A phenylalanine on a strand of the target sat at the heart of this site, pairing its backbone with the starting binder's first strand while two binder phenylalanines lay against it. The target was a glycosyltransferase 2-like domain-containing protein from Lentilactobacillus kisonensis, and the binder an 86-residue minibinder.

Target: MQILAQFPISAYTDRKQVEAFTMTNSPLVTISIPAYNLGTYLQKTLQSIFEQTYQNFEIILVDDASTDSTAGTIREAAQKDDRIRAHYYEKHEGVSKARNFAIDNAKGDIIVFVTAMICWLRITLK

Starting binder: MKKLFIFITNKKEIDEELIELAEERGANAVVVNIDKEKGKITIAANLGDNITVKKDSDDTVIIEPEEDGQTLTIEIEKDEDYEEYQ

Nothing was measured in a lab; both the structures and the verdicts on each mutant came from computer prediction.

That target residue was F113. Elsewhere, the binder's helix lay over target I103, its sixth strand followed target W120 to K126, and its tail reached target Y36 and Y41. Each mutant was made from the parent, meaning the best design up to that point, and mutations always refer to the binder.

T9Q, T71E and K78F together scored level with the parent. On the sixth strand, T71 had rested against target K126, and the glutamate formed a salt bridge and backbone pairing with it. Meanwhile, binder E84 lost its salt bridge to target R99, so gains and losses may have cancelled.

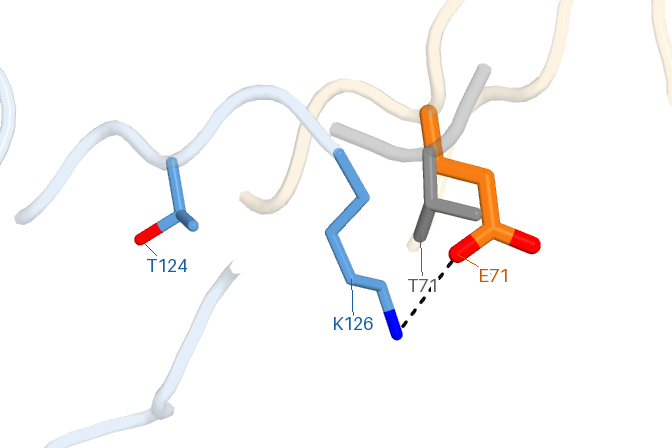
T71E beside target T124 and K126, with the old side chain gray, the new one orange and target residues blue. In every panel, a dashed line is a polar contact in that particular model; the discussion ignores those that don't recur across predictions.

K3R, E77Y and E80D also made no real difference to the prediction. On the first strand, R3 still touched target D109 but lacked the lysine's salt bridge. Binder Y77 gave up backbone pairing with target W120 while lying against it and R15, and the shorter D80 preserved the tail's salt bridge to target K44.

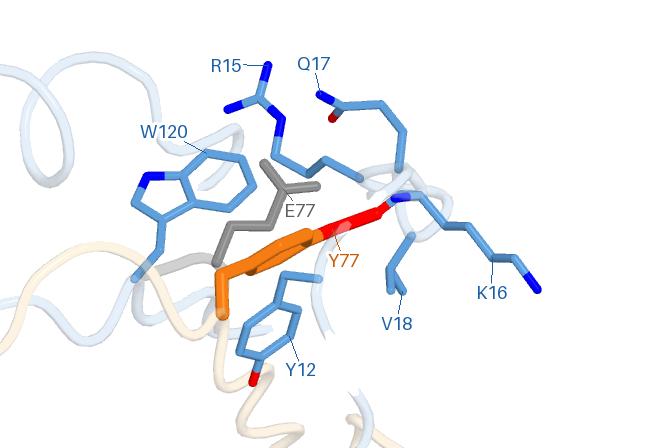
E77Y with target W120, Y12 and R15 to V18.

The mutant with F5T, N28E and K78V scored far below the parent. First-strand F5 had nestled among target I103, I111 and F113, whereas threonine reached only F113. Positions 28 and 78 had little contact before or after, so the likeliest cause was a small polar residue leaving that hydrophobic patch uncovered.

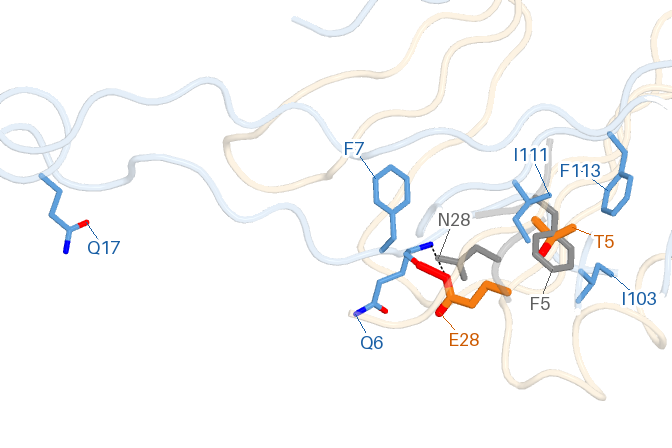
F5T and N28E, with target residues including I103, I111 and F113.

Combining D58Y, G69D and K78F was computed to be neutral. The new loop tyrosine found target K16, but D69 made no lasting contact and F78 only grazed target I9.

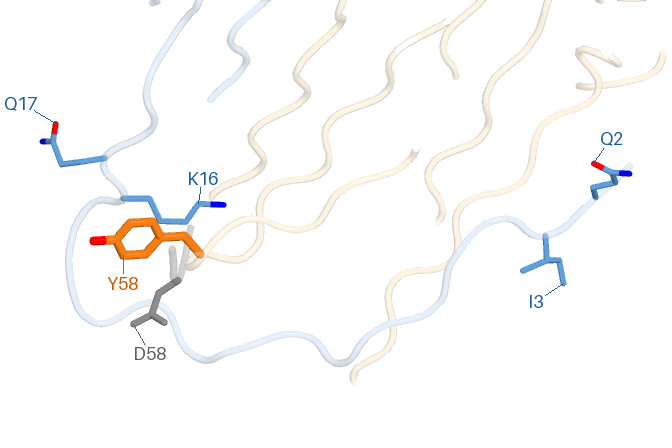
D58Y with target Q2, I3, K16 and Q17.

I8N, R25Q and N28F gave a poorer predicted binder. Asparagine kept the first strand's backbone bonds to target F113 and T115 but lost the isoleucine's nonpolar contact with V112 and C119. On the helix, glutamine lost the arginine's hydrogen bond to target N100 and salt bridge to D104. Either loss could have been responsible.

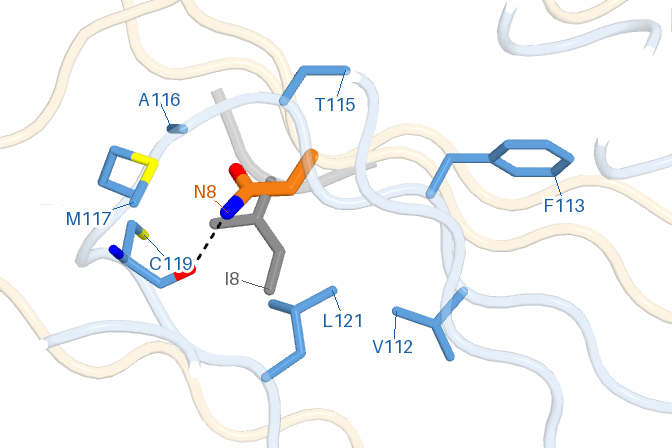
I8N among target V112, F113, T115 and C119.

With E23K, I43V and E77Y, the score stayed about where it was. Third-strand position 43 exchanged contact with target F7 for backbone pairing with target L4 and A5. Binder Y77 again touched target W120 without pairing to it, and K23 had no steady partner.

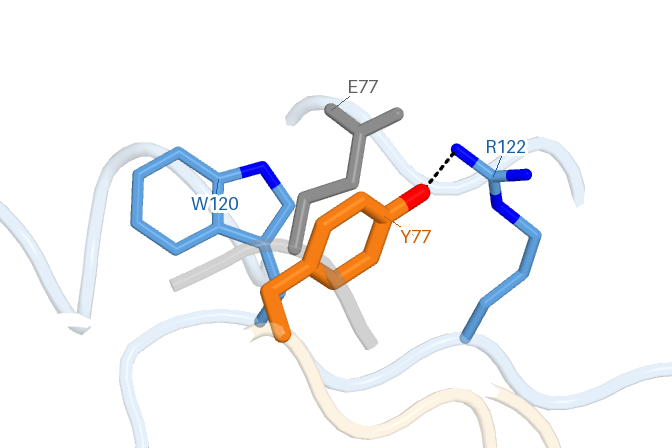
E77Y next to target W120 and R122.

R25W, T73L and Y82F were computed to be unfavorable. Tryptophan lay on target I103 and D104 but could not replace the arginine's polar bonds. In the tail, Y82 had touched target L38, Y41, A116 and M117, and phenylalanine retained only M117. Position 73 remained marginal, which pointed toward the other two mutations.

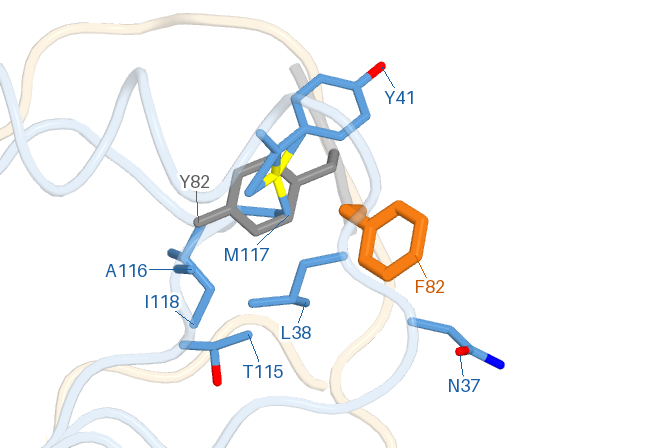
Y82F with target L38, Y41, A116 and M117.

N10Q, P65D and K78F scored above the parent, and all three were carried forward. On the fifth strand, where proline had made no steady contact, D65 lay against target M23 and hydrogen-bonded to its backbone. Binder F78 settled on target I118, while Q10 gave up a hydrogen bond to target A116. The pose shifted, adding backbone pairing between binder E77 and target C119. Since K78F had appeared in two neutral mutants, any benefit from it probably depended on context.

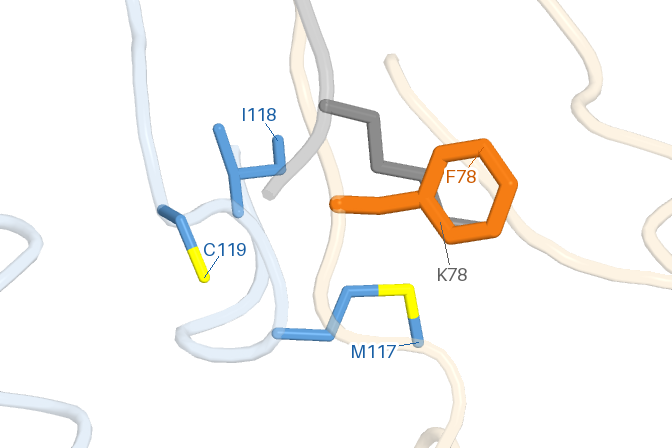
K78F alongside target M117, I118 and C119.

Adding K2E, T42M and D49Y produced a better predicted binder, which became the parent. Loop residue Y49 gained contact with target A20, previously touched by binder K2, while M42 let go of target A5 and Q6. Binder E2 sat near target E19, a like-charge pairing that hardly explained a gain. The benefit may have come from the tyrosine or from the altered pose, in which binder L4 reached target I110 and binder E23 engaged target R15 and K16.

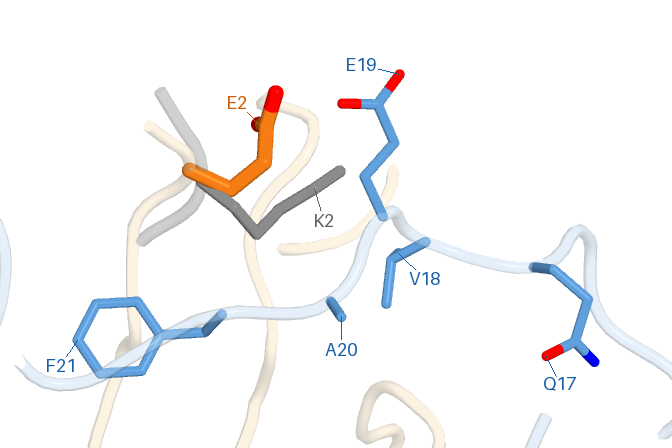
K2E near the target stretch from Q17 to F21.

I51T, Q70I and Y82W scored below this parent. Fourth-strand I51 had covered target F21 and sixth-strand Q70 had lain against target M23, and both contacts disappeared. The bulkier W82 touched target A116 and M117 but left L38 and Y41. With losses at every site, none could be singled out.

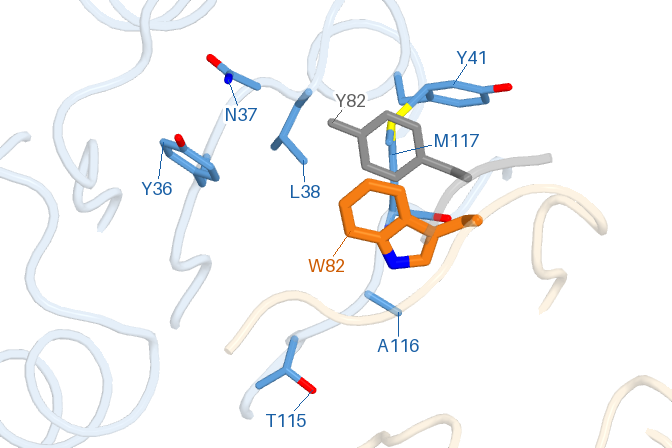
Y82W with target L38, Y41, A116 and M117.

The combination of E2R, I41R and Y82K was computed to be unfavorable. Binder R2 removed the like-charge pairing with target E19 but formed no salt bridge, and R41 found no partner. K82 kept target Y41 and M117 while losing L38. Hydrogen bonds to the target backbone at K16, E19 and F21 also vanished, perhaps loosening the hold on that loop.

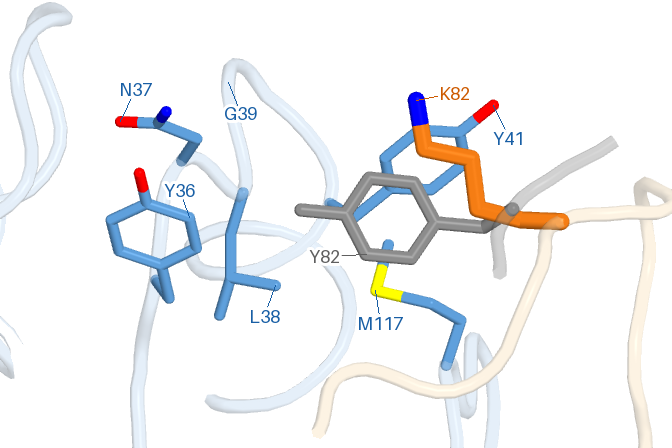
Y82K near target L38, Y41 and M117.

F5Y, R25I and Y85L made a much poorer predicted binder. The tail's Y85 had occupied a pocket of target P34, Y36, H92, G94 and V95, hydrogen-bonding to D64, and leucine kept none of this. Binder I25 lost all of the arginine's contacts. Y5 retained the phenylalanine's partners, so the other two mutations were the stronger suspects, although burying a hydroxyl can also cost something.

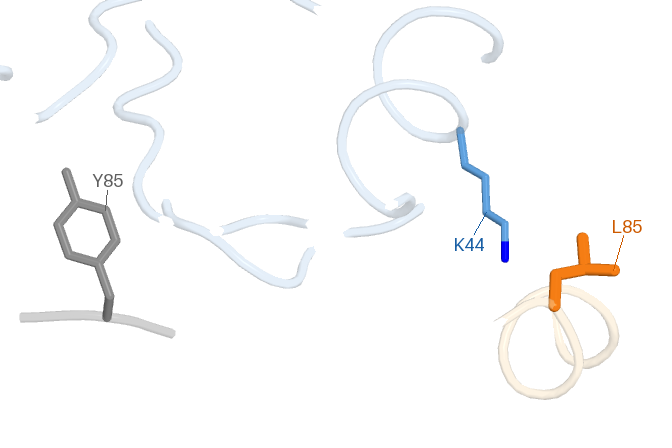
Y85L with target K44, the old binder superimposed on the new pose.

K3A, L4I and E84M scored far below the parent. On the first strand, alanine lost the hydrogen bond to the backbone of target G108, and the beta-branched I4 stayed paired but no longer touched target I110. In the tail, methionine lost the glutamate's hydrogen bond to target T115. Several modest losses may have added up.

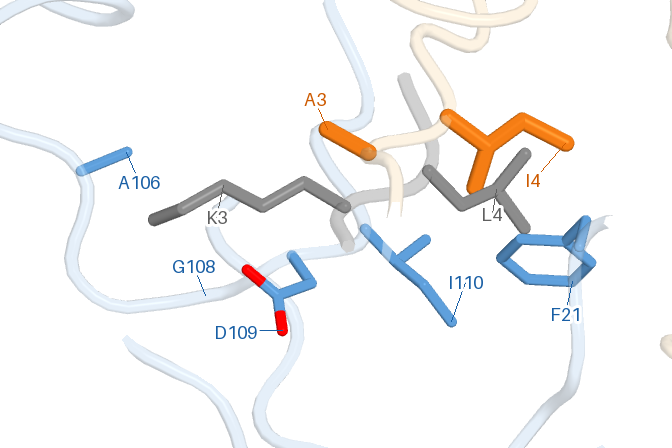
L4I and K3A with target F21, G108, D109 and I110.

E13T, L72V and E83D were computed to be strongly unfavorable. Loop positions 13 and 83 had no stable target contact in either form. Sixth-strand L72 had spanned target M23, I110 and I123, whereas the shorter valine touched L125 instead. Leucine's reach into that hydrophobic cluster probably mattered, though effects on the binder's own fold could not be excluded.

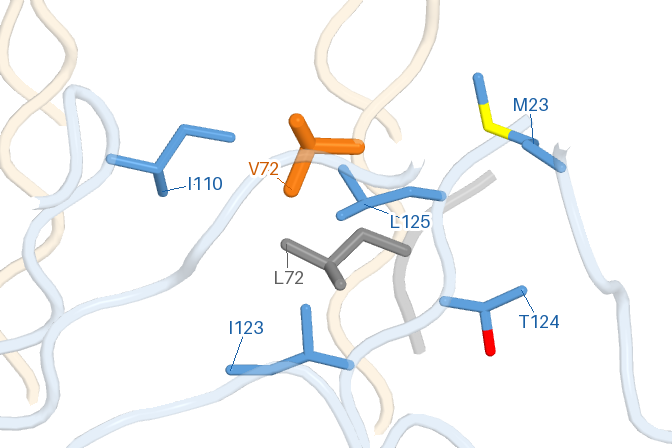
L72V among target M23, I110, I123 and L125.

The K36V, Y49L and V53L mutant was a poorer predicted binder. Leucine at 49 lost the tyrosine's contact with target A20, and the other two positions had offered little directly. The binder also moved, taking its L4 off target F21 and I110, so part of the cost may have been indirect.

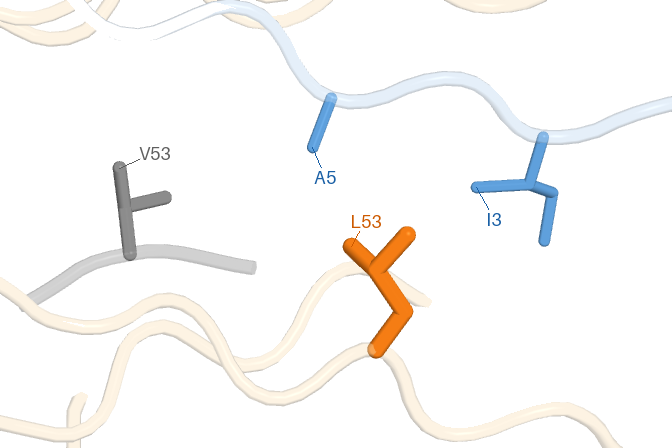
V53L with target I3 and A5, the old binder overlaid on the new pose.

E23K, M42S and Y82E scored on a par with the parent, which was retained. Reversing the helix charge at 23 removed a salt bridge to target R15, suggesting that it was dispensable. Binder E82 lost target L38 but stayed against Y41 and M117 and hydrogen-bonded to Y41, so an aromatic ring there did not appear essential.

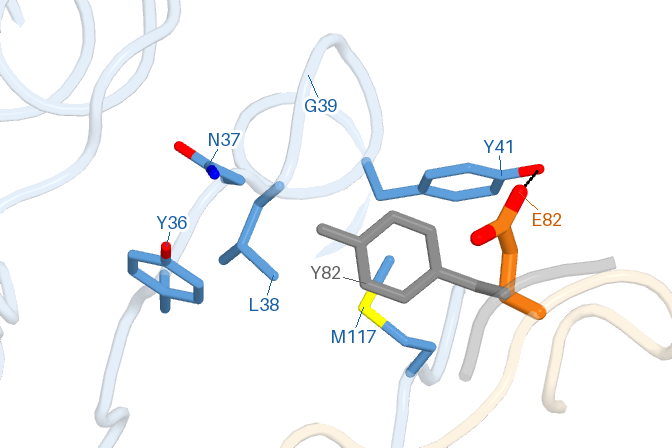
Y82E beside target L38, Y41 and M117.

Q70V, E83W and E84Y yielded a far poorer predicted binder. Valine lost the contact with target M23, tyrosine lost the hydrogen bond to target T115, and tryptophan reached target I9 in a shifted pose. Replacing two tail acids with large rings may have displaced the tail, but position 70 could have shared the blame.

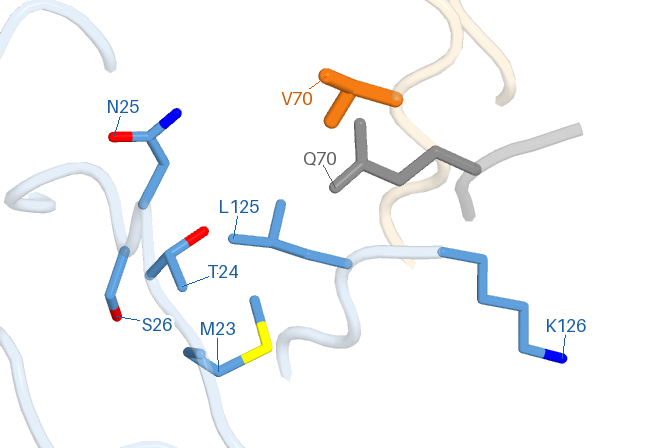
Q70V with target M23 to S26, L125 and K126.

The best design overall carried N10Q, P65D and K78F, followed by K2E, T42M and D49Y. It scored above the start, and its interface was predicted with confidence.

Final binder: MEKLFIFITQKKEIDEELIELAEERGANAVVVNIDKEKGKIMIAANLGYNITVKKDSDDTVIIEDEEDGQTLTIEIEFDEDYEEYQ

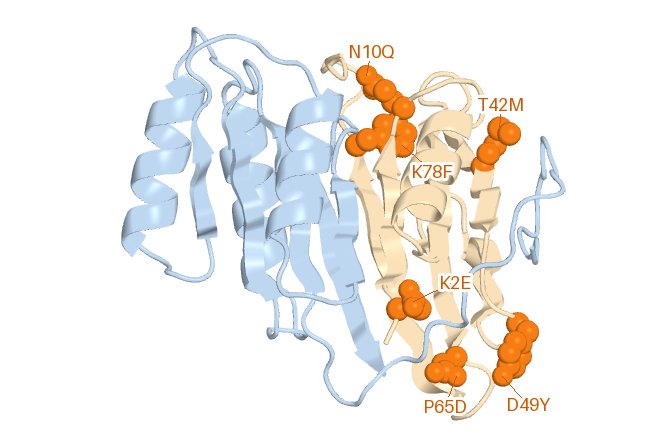
The final complex, with the target pale blue, the binder pale orange and side chains that differ from the start as orange spheres.

The predictions favored a binder that paired its first strand with target D109 to T115 and its sixth with target C119 to K126, backed by well-fitted hydrophobic side chains. On the binder, that meant phenylalanine at 5, leucines at 4 and 72, and isoleucine at 8. They also favored covering the target's A20 to M23 loop with binder Y49, I51, D65 and Q70. Beyond the sheet, they preferred arginine at 25 for target N100 and D104, glutamate at 84 near target T115, and tyrosine at 85 in the pocket by target Y36.

Mutations always came in groups, so these assignments remained inferences. Binder positions 23 and 77 appeared tolerant, and 82 accepted glutamate, although mutants with phenylalanine, tryptophan or lysine there scored lower. The changes to avoid, by these predictions, were smaller or polar residues at the hydrophobic strand positions, removal of the arginine at 25, hydrophobic replacements at 84, and leaving the pocket around binder Y85 empty.